A nanobody against an Amaryllidoideae mannose-specific lectin

We began with a 114-residue nanobody, modelled against a mannose-specific lectin from the Amaryllidoideae. Every structure and binding outcome here was computed rather than measured.

The target lectin: DNILYSGETLSPGEFLNNGRYVFIMQEDCNLVLYDVDKPIWATNTGGLDRRCHLSMQSDGNLVVYSPRNNPIWASNTGGENGNYVCVLQKDRNVVIYGTARWATGTNIH

The starting nanobody: QVQLVETGGGLVQPGGSLRLSCTASGFTLKDYENTWYRQAPGKQRELVAVITRREGRANYTDSVRGRFTISRDNTKNMVYLQMNSLKPEDTAVYYCNVLGDSSWGQGTQVTVSS

Computed backbone of the complex, before any changes:
Amino acid sequence: DNILYSGETLSPGEFLNNGRYVFIMQEDCNLVLYDVDKPIWATNTGGLDRRCHLSMQSDGNLVVYSPRNNPIWASNTGGENGNYVCVLQKDRNVVIYGTARWATGTNIH
Amino acid sequence: QVQLVETGGGLVQPGGSLRLSCTASGFTLKDYENTWYRQAPGKQRELVAVITRREGRANYTDSVRGRFTISRDNTKNMVYLQMNSLKPEDTAVYYCNVLGDSSWGQGTQVTVSS
Repeated sequence: DNILYSGETLSPGEFLNNGRYVFIMQEDCNLVLYDVDKPIWATNTGGLDRRCHLSMQSDGNLVVYSPRNNPIWASNTGGENGNYVCVLQKDRNVVIYGTARWATGTNIH
Repeated sequence: QVQLVETGGGLVQPGGSLRLSCTASGFTLKDYENTWYRQAPGKQRELVAVITRREGRANYTDSVRGRFTISRDNTKNMVYLQMNSLKPEDTAVYYCNVLGDSSWGQGTQVTVSS
């Protein structure tokens, strides 16, 4: 899976992947983007706590939380409440998208 | 003297099963996240499964979830990949490693063909 939807989390050891790319919430609380075995990007939060989780929030903020829900790192992109997706793309980028362009309008409630 | 050796590959028919083994020497597997990767001909190496250190929680790519099981035997210092309901698209060389390590073994070939 390469998409984390708003309201979803990555638990310790869980990841998004797209081919050779892996975006993993490590048990040491580091959030790391790997190209196979090479770390390309990280929050550099390893060792600050253990067993953190990554939350794609409905306010558009992507946040690493400690087990006690203290924020350890954030994208600082919080704003209007809405539907957001965090996408690990084929070009190796990780991007948060939020704006709908079109819908069938067929959602149920 | 740090080494990971993959074994257990082979030729199987679709729907068959194989169990891959990864033997570690020179270090203790439970102290690290352990991984299985695979590389199909002409394709990039990709992650298949991860087992966390100590507690041993397993995580999988969607294409194998429900069919493959990663496990660790800390007494034998080994990691396994049980592969059930095999499909032709599972054909690849499979590698075990620890997360973030750049030293790769020879791997073990899995071929799923009717």

Numbering runs sequentially along each chain, not by an antibody scheme.

The nanobody sat on strands and loops of the lectin. From its framework, L47 lay against the target's F15 and V22, Y37 hydrogen-bonded to the backbone of the target's V36, and W104 covered the target's V36 and D37. CDR2 ran past the target's F15 and E27, and its E55 formed a salt bridge with the target's R51. CDR3 supplied L99, resting on the target's I24, Q26 and Y34. Like charges also met, the binder's E33, R54, R57 and D62 lying near the target's E27, R50, R51 and D1, respectively.

Each variant was made from the best design so far, the incumbent. All changes were in the binder.

1. S102P replaced a CDR3 serine that only grazed the target's D37. Against the lectin, the variant was predicted to perform better than the starting design, and it became the incumbent. Proline touched D37 just as lightly, while the binder's R54 no longer lay close to the target's R50. Proline restricts the backbone, so it may have helped by steadying the loop.

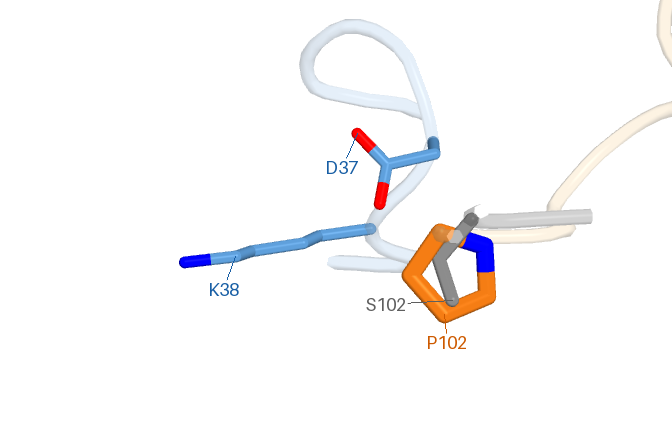
S102P beside the target's D37 and K38, with the old side chain gray, the new one orange and target residues blue. Here and below, any dashes link polar atoms that lie close in one sampled model; only those that persist from model to model count as bonds in the text.

2. G100R put arginine in place of a CDR3 glycine that brushed the target's Y34 and D37. The binder bearing it underperformed the incumbent by a wide margin in the prediction, and no reliable pose emerged. Arginine might have paired with D37, but perhaps the loop lacked room or needed glycine's flexibility.

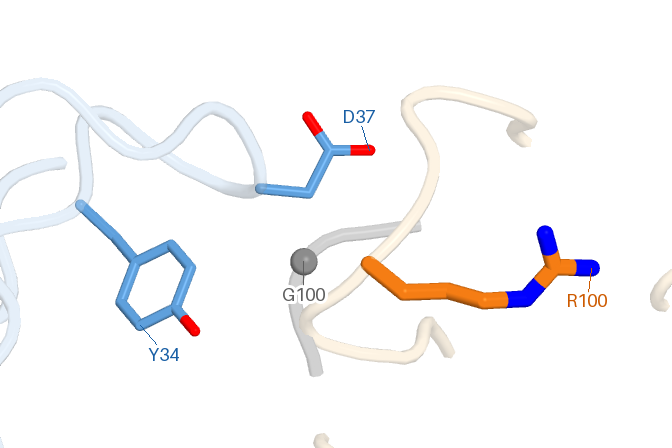
G100R with the target's Y34 and D37.

3. L99V shortened the CDR3 leucine resting on the target's I24, Q26 and Y34. This seemed to diminish predicted affinity sharply, leaving the placement uncertain. Valine is also hydrophobic, but it branches nearer the backbone and probably could not reach across that patch.

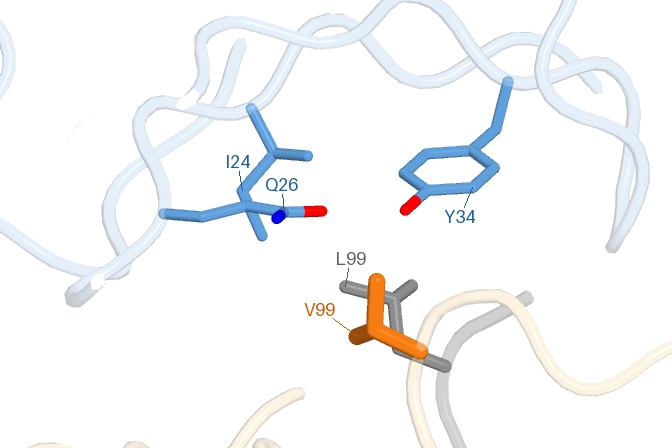
L99V with the target's I24, Q26 and Y34.

4. E33Y/T52H changed the CDR1 glutamate near the target's E27 and a CDR2 threonine that, in the incumbent, only skimmed the target's P12, G13 and E27. The variant was computed to be much the weaker binder, with no dependable pose. Two rings may have crowded the region around E27, though neither change could be blamed separately.

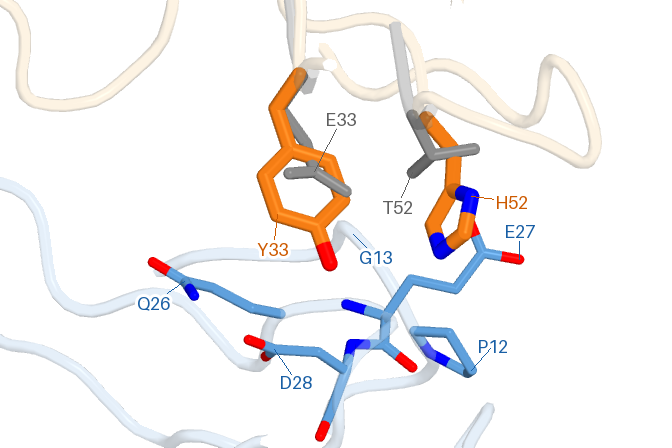
E33Y/T52H laid onto the earlier design's pose, near the target's P12, G13, Q26, E27 and D28.

5. E33S exchanged that same glutamate, beside the target's acidic E27, for a small neutral residue. With it present, the binder's hold was expected to loosen greatly, and the model could not place the binder with confidence. Removing a like charge would ordinarily help, so the contacts did not explain this result.

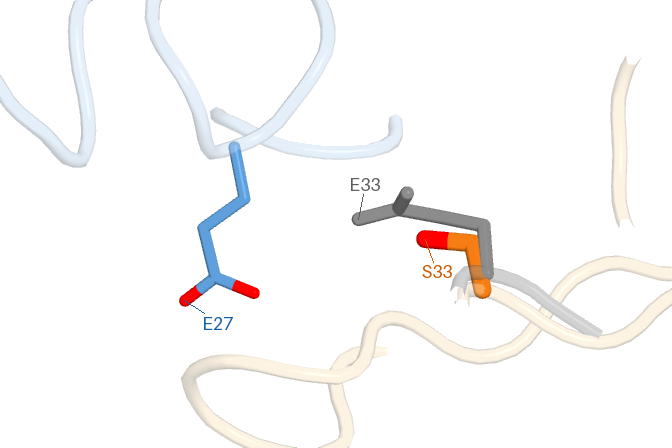
E33S laid onto the earlier design's pose, beside the target's E27.

6. T52D introduced an acid where the CDR2 threonine lightly met the target's P12, G13 and E27. The variant performed far worse than the incumbent in the prediction and found no settled position. Aspartate would plausibly repel E27, and it lacks the hydroxyl with which threonine can donate a hydrogen bond.

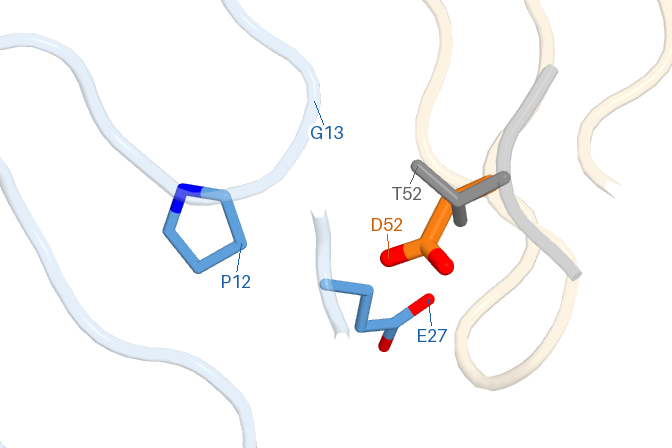
T52D laid onto the earlier design's pose, near the target's P12, G13 and E27.

7. P102E replaced the CDR3 proline at the edge of the target's D37. The binder bearing it was predicted to fall far short of the incumbent, and its pose was unreliable. Losing proline's constraint could have been responsible, perhaps compounded by repulsion from D37.

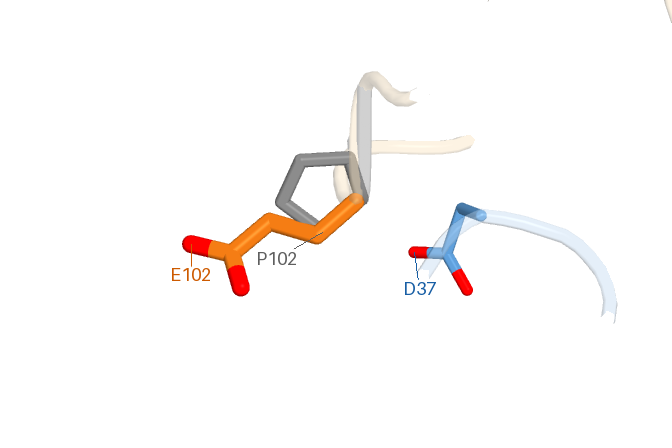
P102E beside the target's D37.

8. P102Y tried an aromatic ring in place of that proline, with its faint contact to the target's D37. Modelled affinity seemed to drop steeply, and no trustworthy complex formed. Since tyrosine is uncharged, repulsion could not account for both substitutions, which made loop shape the likelier explanation.

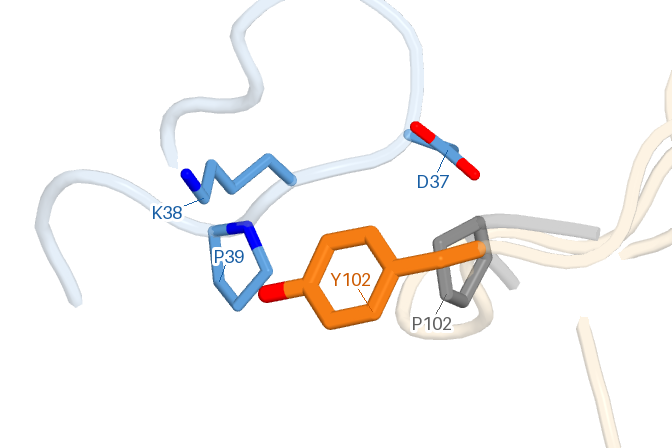
P102Y with the target's D37, K38 and P39.

9. E33I/P102E combined a hydrophobic replacement for the glutamate near the target's E27 with an acid in place of the proline grazing its D37. This was by far the weaker binder in the prediction, again without a secure placement. P102E had done as much alone, so we learned only that isoleucine did not rescue it.

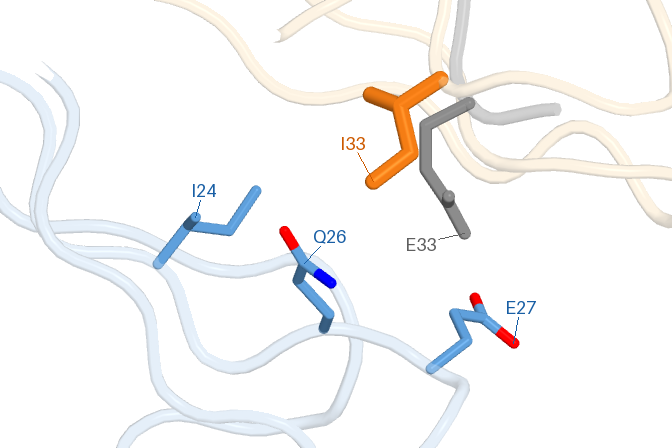
E33I with the target's I24, Q26 and E27.

10. N59Y enlarged a CDR2 asparagine lying against the target's E14 and F15. With tyrosine there, the computed hold loosened severely and the pose became uncertain. Stacking on F15 was conceivable, but the site probably suited only a compact side chain.

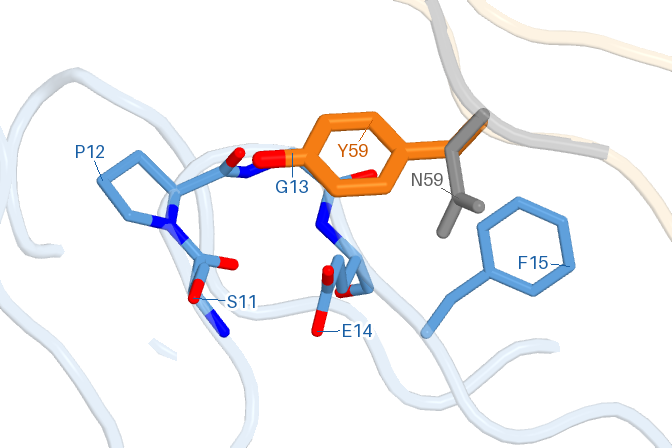
N59Y laid onto the earlier design's pose, alongside the target's residues S11 through F15.

11. L99G/G100R removed the CDR3 side chain covering the target's I24, Q26 and Y34, and added arginine at the glycine brushing its Y34 and D37. The variant was predicted to perform far worse than the incumbent, with no convincing pose. G100R alone had been similarly costly, so the effect of losing leucine could not be separated out.

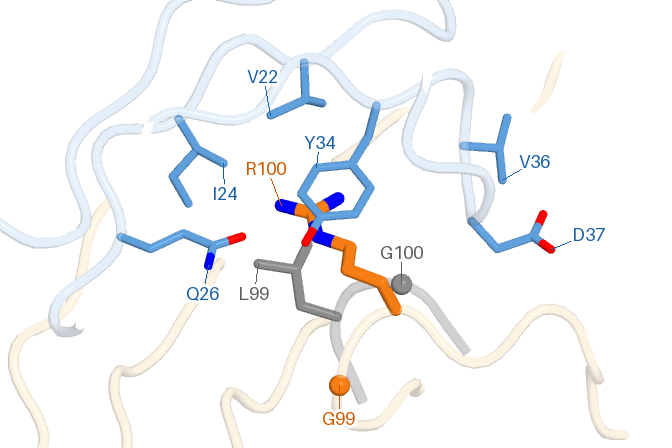
L99G/G100R laid onto the earlier design's pose, near the target's V22, I24, Q26, Y34, V36 and D37.

12. L99D/D101H made the leucine on the target's I24, Q26 and Y34 acidic, and replaced a CDR3 aspartate just touching the target's D37. This binder greatly underperformed the incumbent in the model and could not be placed reliably. A charge on a largely nonpolar patch was the natural suspect, although histidine may have contributed.

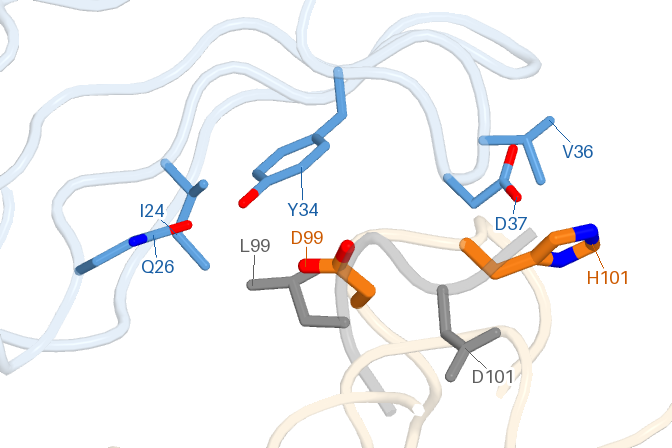
L99D/D101H with the target's I24, Q26, Y34, V36 and D37.

13. R53S shortened a CDR2 arginine that made only glancing contact with the target's E27 and D28. It seemed to enhance predicted affinity greatly, and the variant became the incumbent. Serine hydrogen-bonded to E27, the binder's E33 bonded to that residue's backbone, and framework R45 settled against the target's V36. The binder's R57 also drew away from the target's R51. Arginine had made little use of its complementary charge, and a small hydroxyl apparently let the loop seat better.

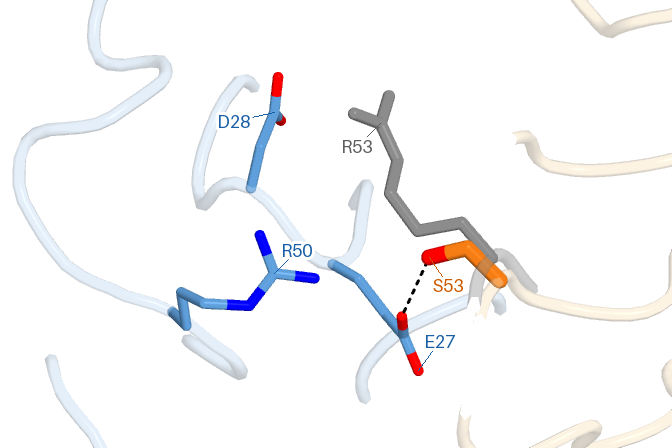
R53S with the target's E27, D28 and R50.

14. P102K put a positive charge where proline grazed the target's D37. With it, the predicted hold loosened considerably. A pose survived, but lysine scarcely reached D37, and the binder's D62 lost a hydrogen bond to the backbone of the target's D1. Acid, base and aromatic had all fared poorly here, consistent with proline acting through loop shape.

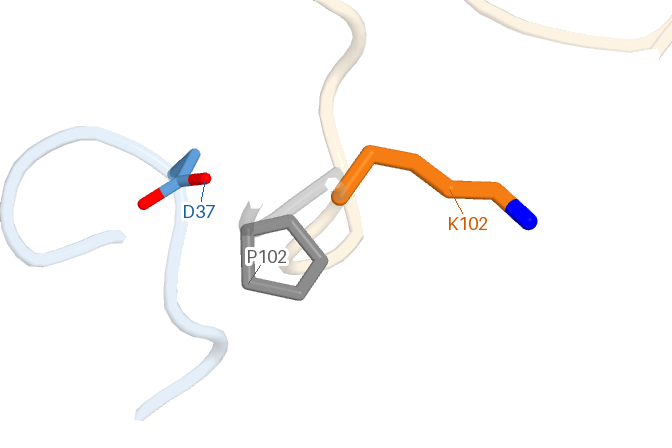
P102K beside the target's D37.

15. S53N/P102N placed asparagines at the serine bonded to the target's E27 and the proline near its D37. The variant performed far worse than the incumbent in the prediction, with no dependable placement. It undid both earlier gains, and either change might have been enough.

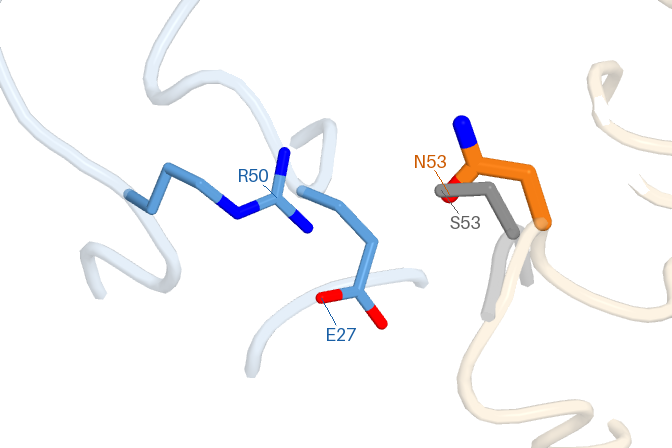
S53N with the target's E27 and R50.

16. N59Q lengthened the CDR2 asparagine, which in this incumbent lay along the target's G13, E14 and F15 and hydrogen-bonded to the G13 backbone. The binder bearing it was computed to trail the incumbent by far. Glutamine still met E14 and F15 but lost G13. The binder's E33 also lost its bond to the target's E27, and its R57 again approached the target's R51. One extra methylene probably put the amide out of register and shifted the binder.

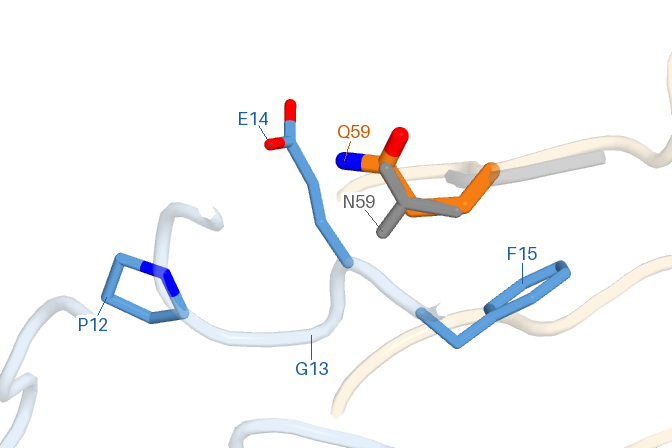
N59Q with the target's P12, G13, E14 and F15.

17. E33D/D101S shortened the CDR1 acid bonded to the backbone of the target's E27 and neutralized the CDR3 aspartate skimming its D37. The pair seemed to enhance predicted affinity, and both were carried into the new incumbent. D33 lost that bond and remained near E27's charge, while S101 still only brushed D37. However, the backbones of the binder's R54 and E55 now bonded to E27. Better seating of CDR2 or less repulsion at D37 could explain the gain, and neither change was tested alone.

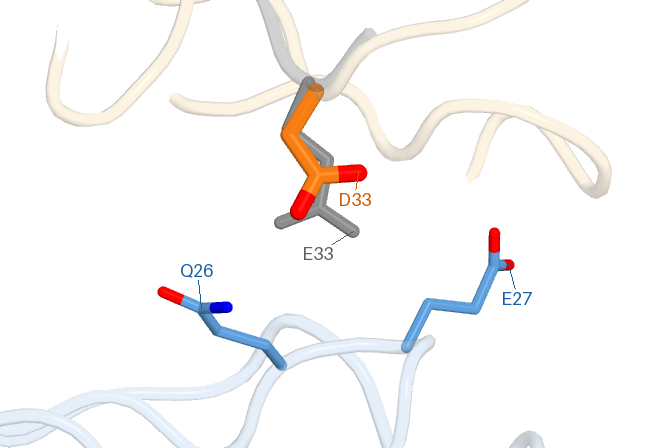
E33D with the target's Q26 and E27.

18. T52E replaced the CDR2 threonine, by now hydrogen-bonded to the target's E27. The variant was predicted to be much the weaker binder, and no reliable pose remained. As with aspartate, an acid probably repelled E27 while removing a hydrogen-bond donor.

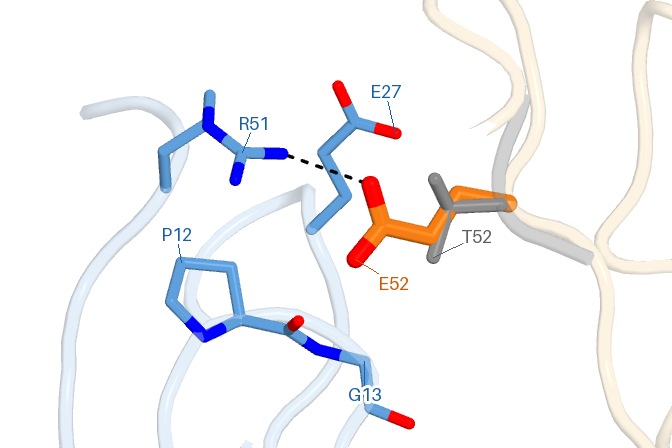
T52E with the target's P12, G13, E27 and R51.

19. R54Y replaced a CDR2 arginine that bonded through its backbone to the target's E27 and lay near the target's R50. With tyrosine, the binder's hold was expected to tighten, and the change was kept. The backbone bond persisted, and the ring lay against the target's R50 and R51. The binder's S53 now bonded to E27 through its backbone instead of its side chain. The likely benefit was trading repulsion for a surface that arginines pack well against.

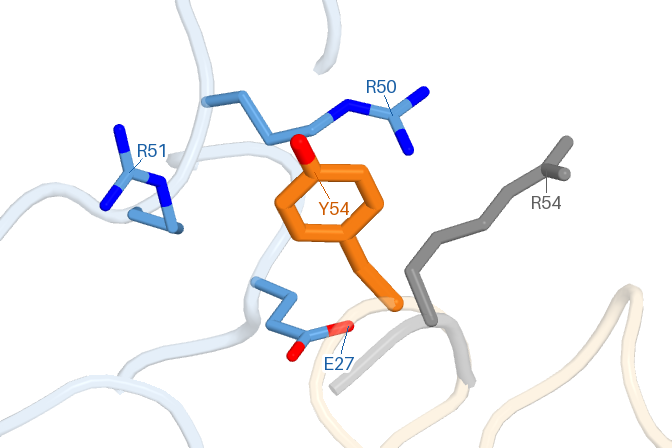
R54Y with the target's E27, R50 and R51.

The best design overall thus carried E33D/R53S/R54Y/D101S/S102P. It was predicted to bind far better than the starting nanobody, with a confidently modelled interface.

Its sequence: QVQLVETGGGLVQPGGSLRLSCTASGFTLKDYDNTWYRQAPGKQRELVAVITSYEGRANYTDSVRGRFTISRDNTKNMVYLQMNSLKPEDTAVYYCNVLGSPSWGQGTQVTVSS

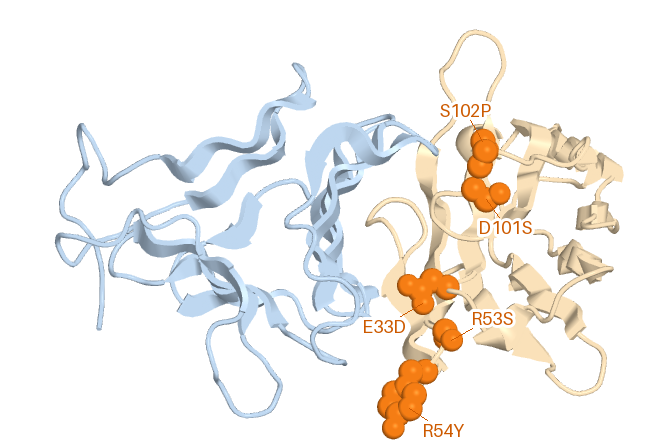
The whole final complex, with the target pale blue, the binder pale orange and side chains that differ from the start shown as orange spheres.

So what did this lectin want? Around its E27, the predictions favored hydrogen-bond donors from CDR2: threonine at 52, a small serine at 53, and the backbone of residues 53 to 55. Its R50 and R51 suited tyrosine at binder position 54, beside the E55 salt bridge. Its G13 to F15 stretch favored asparagine at 59, and its I24, Q26 and Y34 patch favored leucine at 99. The binder's Y37, R45, L47, V50 and W104 supplied further packing around the target's F15, V22 and V36, though they were never varied.

The predictions argued against acids at binder position 52, larger side chains at 59, shortening L99, arginine at 100, and giving up proline at 102. They also discouraged judging by charge alone, since every improved design kept an acid at 33 despite the target's nearby E27, and arginine or lysine placed near the target's D37 fared poorly.